Designing a nanobody against ClpS

The target is ClpS from Campylobacterota, an adapter protein that delivers substrates to the ATP-dependent Clp protease. The nanobody addresses a hydrophobic patch on its helices, bordered by polar residues and an acidic loop.

Target sequence: MSNEIEIELNEDLEVEEPKKYNVFLLNDDYSTMDFVIDVLVKVFRKTNSEAETIMLNIHNNGKGLCGVYSFEIASTKVAQVKTMSREKGFPLKAVMEEE

Starting nanobody: QVQLVESGGGLVRTGGSLRLSCAASGSNSGIFIVKWYRQAPGLQREWIATIRFLRTPKYASSVEGRFTGSRENEETVYLYLNNLEPEDTAVYYCEVEIWGRKESYWGQGTQVTVSS

In silico complex, binder last:
């Protein structure tokens, strides 16, 4: 009876870095400023100053970058925004796109 | 329809104070940014203050320390004019950006006259 435990190391992997995803909040006509800042602070962990900068981008450009994350984290952030929006009755949306 | 109402101008003696008001109604959301301007007779319009959501107001050097901007609520912003001088005599305008909208809205202006 023999046990062979061998880990094949030494693939000199040219591993591509895992893909990153931009998460944006989108402008809409109904979400209040207070709700948008609440989302930016609670979901994206922004300071008030960072939140205002992002809100300016949403205001001027229709969307504001809230962060760059792995696929799984970006997906979670998008879902958290959807949940908060549904609970408070606002149409605020987040979208993700590959960087 | 968004409607912008400016008020609070008037005649005041040197050293006096006034409170200007910039009020917007008819939107689903509130004022995001207000910029105050003034225009004295024969001069170009001059920016004097910017009041933004969540940020400290910014002022032109000519009025800093004497003028104070504040938000009353999502629909109304004030500009307090203190220690007024004859050189502050002008028509005062607010330009308003409503949260979520691309257009700016302007008031008709409110006259401030400072007598000696």
């Amino acid at each position: 009876m023999s046990n062979e435990i061998e880990i094949e190391l030494n693939e000199d992997l040219e591993v591509e870095e895992p893909k990153k995803y931009n998460v944006f909040l989108l402008n809409d006509d109904y979400s209040t400023m207070d709700f948008v800042i609440d989302v930016l602070v609670k979901v994206f962990r922004k300071t008030n100053s960072e939140a205002e900068t992002i809100m300016l981008n949403i205001h001027n450009n229709g969307k504001g970058l809230c962060g760059v994350y792995s696929f799984e984290i970006a997906s979670t952030k998008v879902a958290q925004v959807k949940t908060m929006s549904r609970e408070k009755g606002f149409p605020l949306k987040a979208v993700m796109e590959e960087e | 329809q968004v409607q912008l109402v400016e008020s609070g101008g008037g005649l005041v003696r040197t050293g006096g104070s006034l409170r200007l008001s910039c009020a917007a109604s008819g939107s689903n959301s509130g004022i995001f940014i207000v910029k105050w301007y003034r225009q004295a007779p024969g001069l170009q319009r001059e920016w004097i203050a910017t009041i933004r959501f969540l940020r400290t107001p910014k002022y032109a050097s000519s009025v800093e320390g004497r003028f104070t901007g504040s938000r009353e609520n999502e629909e109304t912003v004030y500009l307090y004019l203190n220690n007024l001088e004859p050189e502050d005599t002008a028509v005062y305008y607010c330009e308003v950006e409503i949260w979520g909208r691309k257009e700016s809205y302007w008031g008709q202006g409110t006259q401030v006259t400072v007598s000696s």

Residues are numbered sequentially along each chain, not by an antibody scheme. All structures and binding outcomes here are computed predictions, not measurements.

At the start, the binder's Phe32 (CDR1), Phe53 (CDR2) and Trp99 (CDR3) gather around target Met33 and Met55, while its Arg52 and Arg55 form salt bridges with target Glu52. Each variant is made from, and compared with, the best design so far, called the parent.

What happens with I31V/R55K, in CDR1 and CDR2?

Result: The pair is predicted to be harmless, and the parent stays. Binder position 31 only grazes target Met33 with either residue. Lys55 keeps the salt bridge to target Glu52 but lacks arginine's hydrogen bonds to Ser49 and Thr53. Binder Arg52 also loses its salt bridge, and Asn28 leaves target Tyr30, so these contacts appear dispensable.

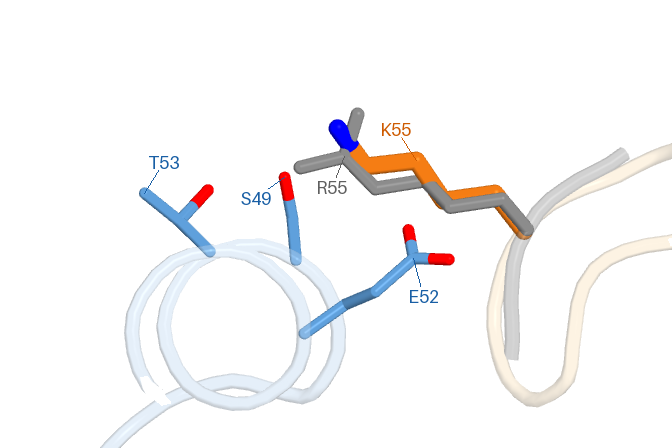
R55K is shown with the old side chain in gray, the new one in orange, and target Ser49, Glu52 and Thr53 in blue. In every panel, a dashed line is a polar contact in that particular model; a bond that most other predictions lack is treated as absent in the text.

What does R55K do alone?

Result: It is predicted to be tolerated, with no gain to carry forward. Lysine rests against target Glu52, this time without the salt bridge or the hydrogen bonds to Ser49 and Thr53. Arginine's particular polar network seems unnecessary when another long, positive side chain replaces it.

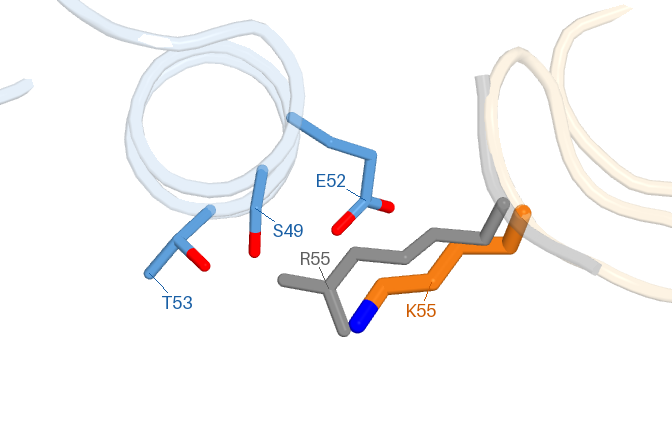
R55K is shown beside target Ser49, Glu52 and Thr53.

How does L54V/G100D, in CDR2 and CDR3, fare?

Result: This is a large predicted loss, and both mutations are dropped. Binder Leu54 lies against target Ile37 and Glu52, whereas valine keeps only Glu52. Asp100 loses glycine's backbone hydrogen bond to target Asn27 and brushes Asp29. New backbone hydrogen bonds form elsewhere, but binder Arg52 loses its salt bridge. A carboxylate near the acidic loop may be unfavorable, though this variant cannot separate the mutations.

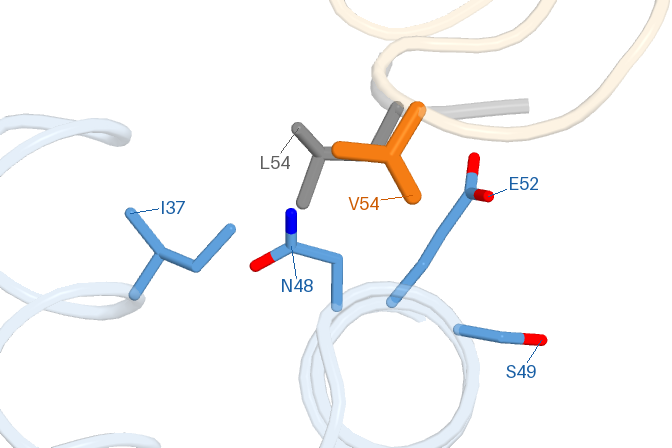
L54V is shown with target Ile37, Asn48, Ser49 and Glu52.

What follows from F32L/G100N?

Result: Predicted binding is about unchanged, so the parent remains. Leu32 retains phenylalanine's contacts with target Met33, Leu56 and His59 but misses Met55. Asn100 trades the bond to target Asn27 for contact with Asp29 and a hydrogen bond to the Ser31 backbone. Binder Glu97 loses its bond to target His59. These changes may offset one another.

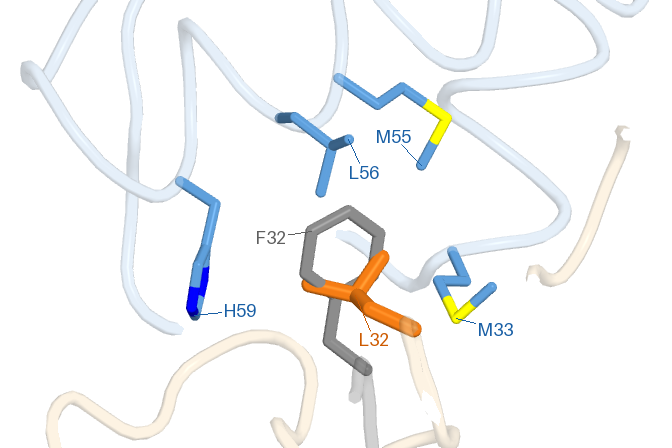
F32L is shown among target Met33, Met55, Leu56 and His59.

What is the effect of I98D in CDR3?

Result: The mutation is predicted to be harmful and is discarded. Both residues only skim target His59, and the binder even gains contacts elsewhere, including Lys102 against His59. The contacts do not explain the loss, although a new charge beside binder Trp99 might unsettle the loop.

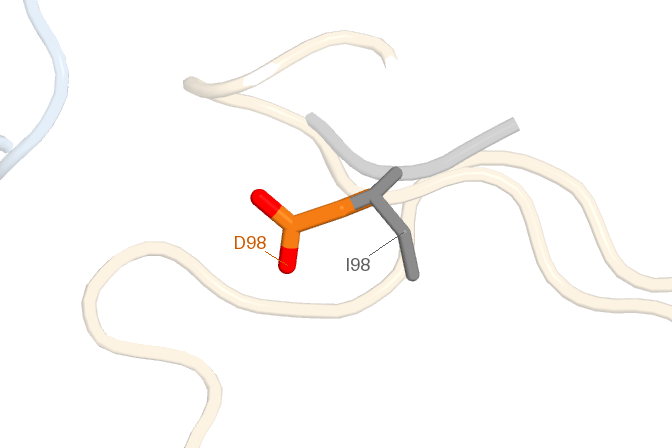
I98D is shown, with no target residue near enough to draw.

How does F32I compare with the parent?

Result: It is predicted to be harmless but is not adopted. Isoleucine reaches the same target residues as phenylalanine: Met33, Met55, Leu56 and His59. Next door, binder Ile33 settles against target Leu56. A bulky aliphatic side chain can apparently stand in for the ring.

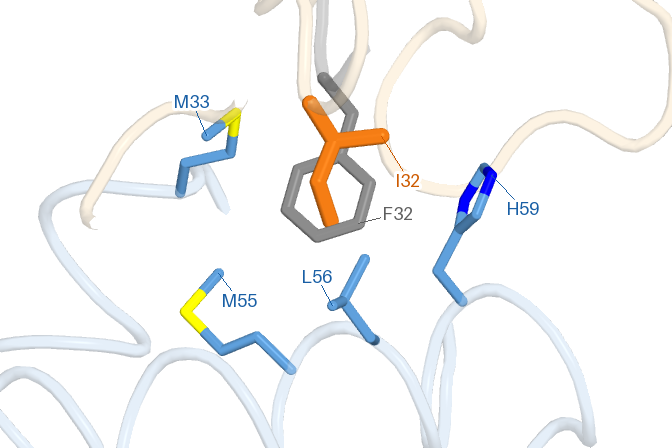
F32I is shown among target Met33, Met55, Leu56 and His59.

What does I31F, in the same loop, bring?

Result: It brings a predicted gain, and this variant becomes the parent. Like isoleucine, Phe31 makes only glancing contact with target Met33. The new interaction lies elsewhere, a hydrogen bond from binder framework residue Glu74 to the backbone of target Asp34. The ring may adjust how the nanobody sits, since its own contacts do not account for the gain.

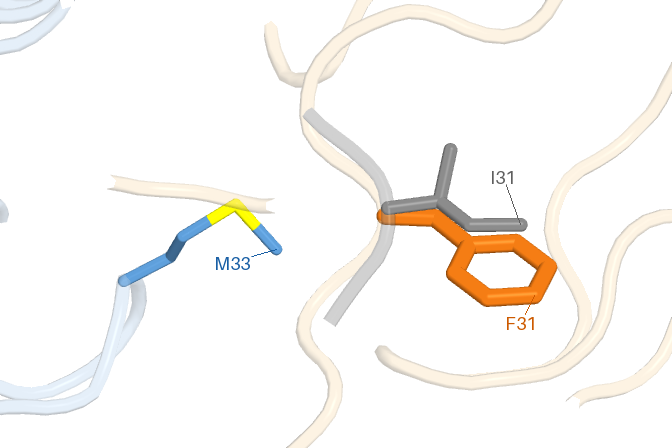
I31F is shown next to target Met33.

What happens when F53Y adds a hydroxyl in CDR2?

Result: Tyrosine is predicted to be tolerated, and the parent keeps Phe53. The ring still meets target Met33 and Met55, but exchanges contact with Ile37 for a hydrogen bond to Asp34. The polar bond seems to be worth about as much as the lost packing.

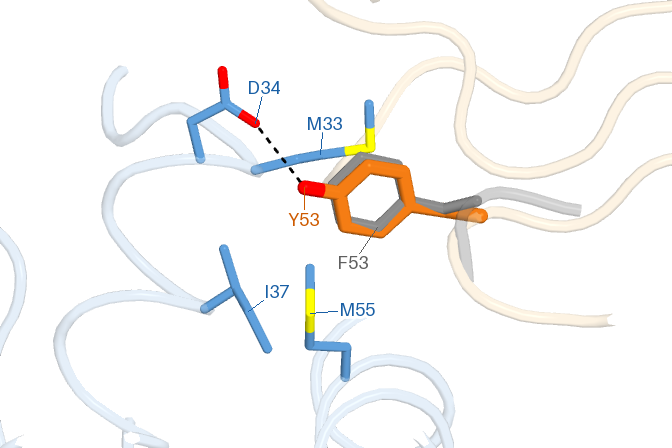
F53Y is shown with target Met33, Asp34, Ile37 and Met55.

How does the design respond to F32M/W99S?

Result: The pair is predicted to be severely damaging and is rejected. In the parent, Trp99 covers target Met33, Val36, Met55, Ile58 and His59 and hydrogen-bonds to the Ser31 backbone, while binder Phe32 covers an overlapping patch. The variant cannot be placed reliably on the target, so its contacts are unknown. Replacing the large indole with serine is a plausible cause, but neither mutation is isolated.

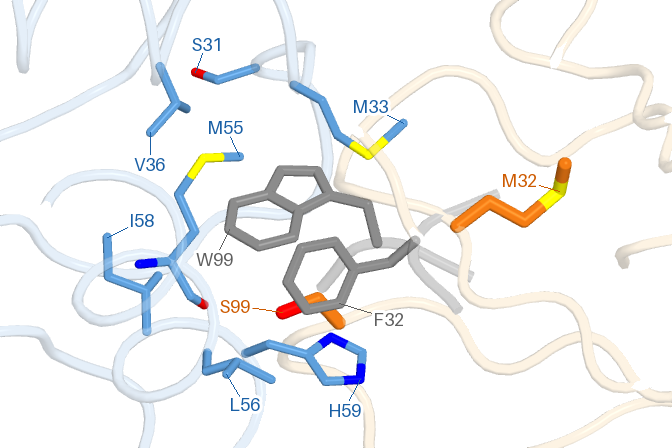
W99S and F32M are laid onto the parent's pose, with target Ser31, Met33, Val36, Met55, Leu56, Ile58 and His59.

What about W99H by itself?

Result: A predicted loss follows, so Trp99 stays. Histidine keeps contact with target Met33, Met55, Ile58 and His59, but no longer reaches Val36, and its hydrogen bond goes to the backbone of Met55 instead of Ser31. The smaller, more polar ring probably fills this hydrophobic site less well.

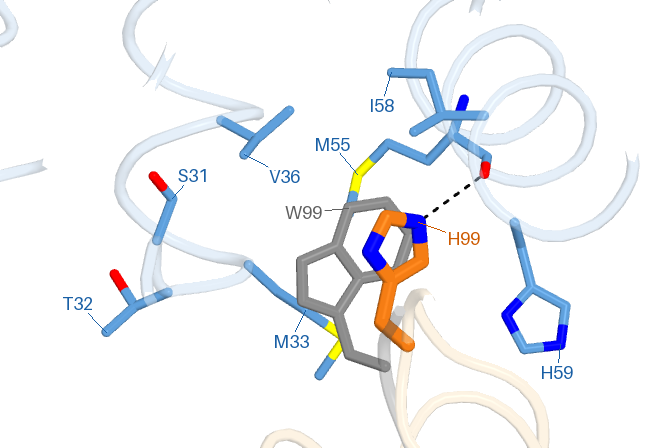
W99H is shown with target Ser31, Thr32, Met33, Val36, Met55, Ile58 and His59.

What does R101S do in CDR3?

Result: Serine is predicted to be harmful here and is not kept. Old and new residues alike have only marginal contact with target His59, which leaves the loss unexplained. Removing a positive charge near an acidic target is one possible reason.

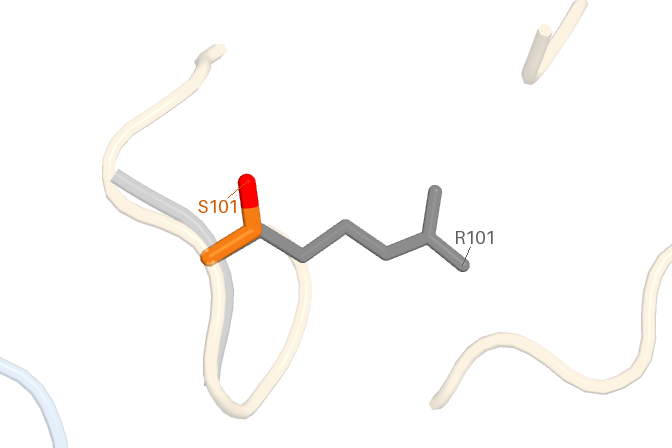
R101S is shown, with no target residue close enough to appear.

And what does R101K do?

Result: Lysine is predicted to be harmless, leaving the parent in place. It grazes target His59 just as arginine does. Set beside the serine variant, this suggests that charge or length matters at binder position 101 even without close contact.

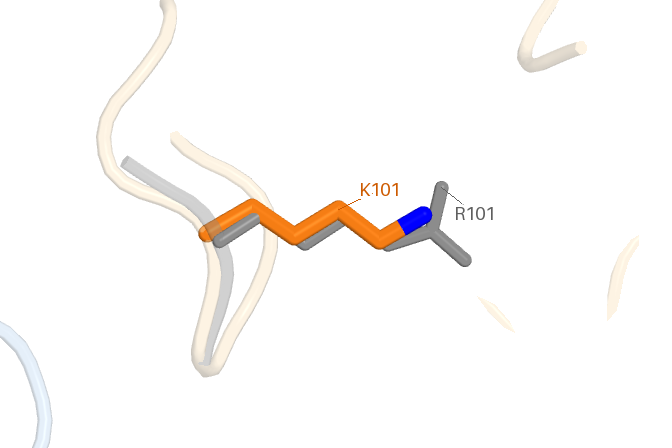
R101K is shown, with no target residue within drawing range.

How does I33M/R55E turn out?

Result: The combination is predicted to be damaging and is set aside. Binder Ile33 lightly touches target Leu56, while its methionine replacement finds no stable partner. Glu55 gives up arginine's salt bridge to target Glu52 and hydrogen bond to Thr53, placing a negative charge beside Glu52 instead. Repulsion would fit the earlier tolerance of lysine, though I33M may contribute.

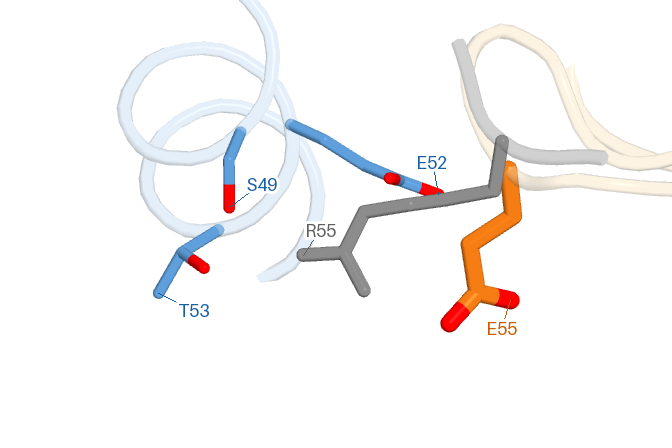
R55E is shown beside target Ser49, Glu52 and Thr53.

What comes of combining L54V/R101K?

Result: Together they are predicted to be advantageous, and both enter the parent. Leu54 contacts target Ile37, Asn48, Ala51 and Glu52, whereas valine keeps only Asn48 and Glu52. However, the backbones of binder Phe53, Val54 and Arg55 now hydrogen-bond to target Glu52. Lys101 brushes target Asp29 and His59, and binder Lys102 bonds to the backbone of target Asn60.

Because R101K alone is neutral on the same parent, valine appears to make the difference, perhaps with lysine's help. Its shorter side chain may let the CDR2 backbone close around the glutamate. This also casts suspicion on G100D in the earlier L54V/G100D loss, although the parent there differs.

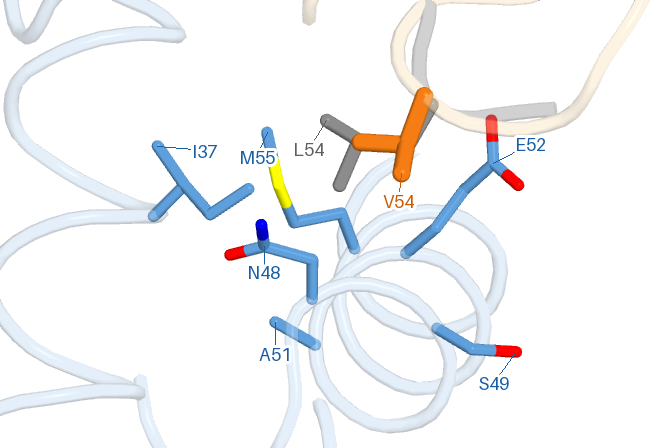
L54V is shown with target Ile37, Asn48, Ser49, Ala51, Glu52 and Met55.

What is the outcome of R52L/I98T?

Result: The pair is predicted to be helpful and is carried forward. Binder Arg52 has no salt bridge in this parent and simply leans on target Glu52, as leucine also does. Thr98, like isoleucine, hardly meets target His59. Elsewhere, binder Ile33, Lys101 and Lys102 gain packing against target Leu56, Asp29 and His59, respectively, while some contacts vanish, including binder Phe53 with target Met55. The benefit may come from this resettling and cannot be assigned to either mutation.

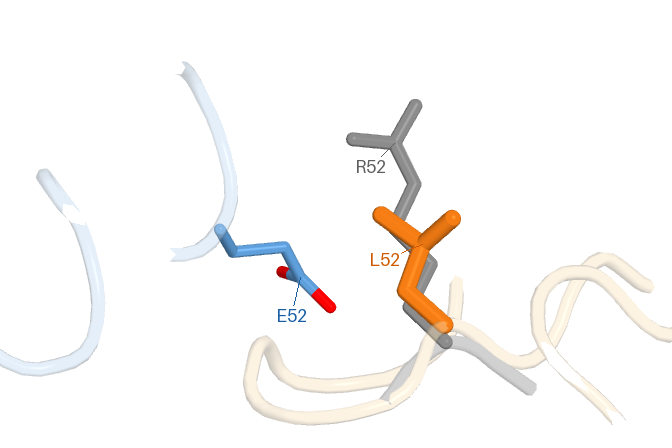
R52L is shown next to target Glu52.

What happens when G30R adds a side chain to CDR1?

Result: Arginine is predicted to be tolerated, and the parent is unchanged. Glycine scarcely reaches target Met33, whereas arginine lies against Thr32 and hydrogen-bonds to the Tyr30 backbone on the target. The cost of ordering a flexible side chain may cancel these added contacts.

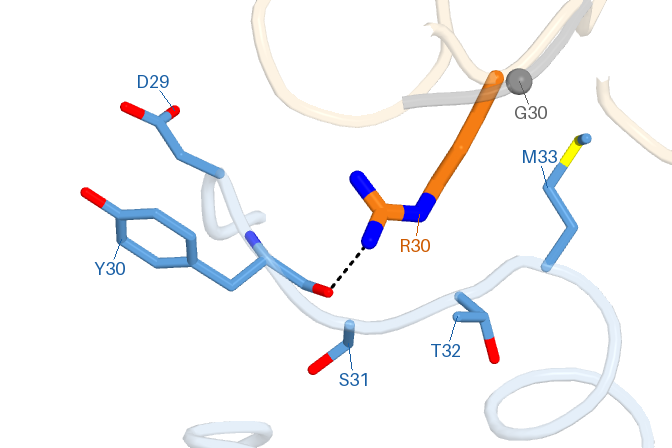
G30R is shown with target Asp29, Tyr30, Ser31, Thr32 and Met33.

What happens when T56G removes a side chain from CDR2?

Result: There is no clear predicted gain or loss, and Thr56 stays. Neither residue holds a lasting contact with the target, which is consistent with this indifference.

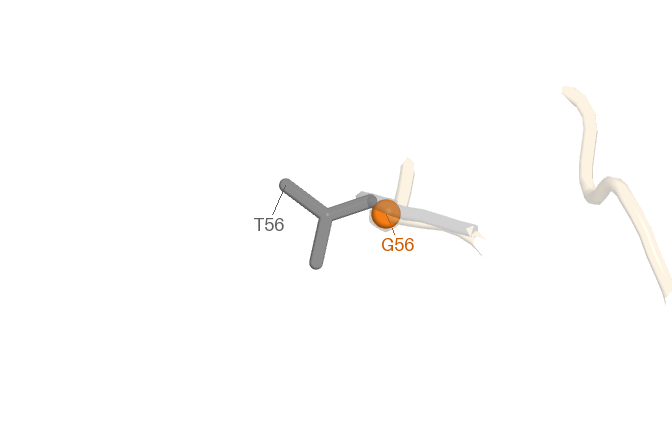
T56G is shown, with no target residue near enough to include.

How does F32V fare?

Result: It gives a predicted loss, so Phe32 is retained. Valine touches target Met33 and His59 but loses Met55 and Leu56. Binder Phe53 picks up target Met55 and Glu52, while binder Arg55 loses a hydrogen bond to target Ser49. The tolerated leucine and isoleucine both reach target Leu56 on an earlier parent, so valine is probably too short to span the patch.

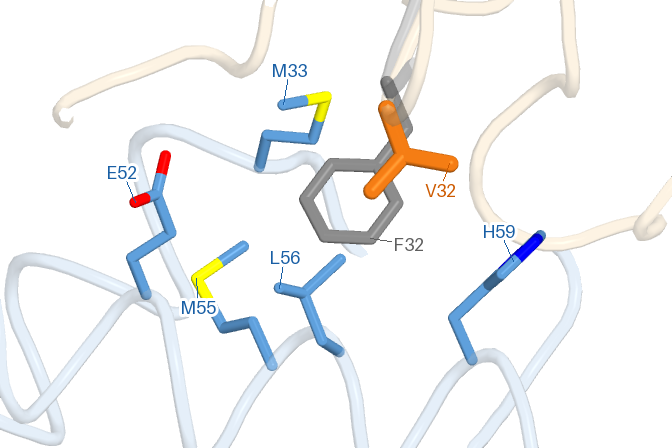
F32V is shown with target Met33, Glu52, Met55, Leu56 and His59.

The best design overall carries I31F/R52L/L54V/I98T/R101K. It represents a large predicted gain over the start, and its interface is modelled with confidence.

Final nanobody: QVQLVESGGGLVRTGGSLRLSCAASGSNSGFFIVKWYRQAPGLQREWIATILFVRTPKYASSVEGRFTGSRENEETVYLYLNNLEPEDTAVYYCEVETWGKKESYWGQGTQVTVSS

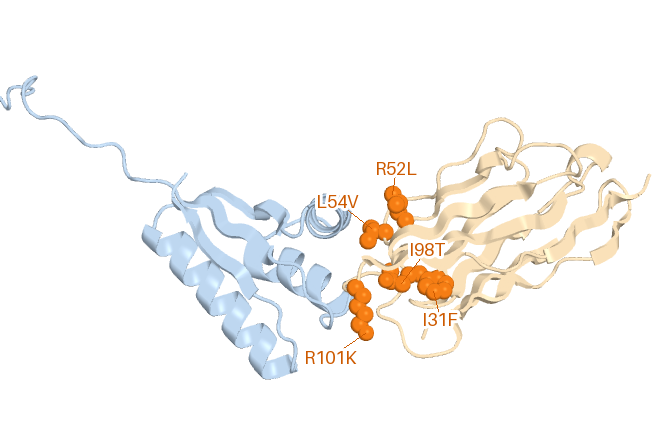
The whole final complex is shown with the target in pale blue, the binder in pale orange, and side chains that differ from the start as orange spheres.

Against this target, the predictions favor large hydrophobic side chains over the helical patch. Binder Trp99 spans target Thr32, Met33, Val36, Met55, Ile58 and His59 and bonds to the Ser31 backbone. Binder position 32 needs enough reach to cover target Met33 and Leu56, as phenylalanine and isoleucine do, and position 53 accepts phenylalanine or tyrosine.

Around that core, they favor a CDR2 whose backbone hydrogen-bonds to target Glu52, with valine at binder position 54 and arginine or lysine at 55. Near the acidic loop, binder Gly100 bonds to target Asn27, and position 101 prefers a long, positive side chain. Binder Phe31 and the Leu52/Thr98 pair seem to help indirectly.

The predictions argue against shrinking binder Trp99, or placing valine at 32, aspartate at 98 or serine at 101. Less certainly, since the evidence comes from paired mutations, they also discourage acidic residues at binder positions 55 and 100, which face target Glu52 and Asp29.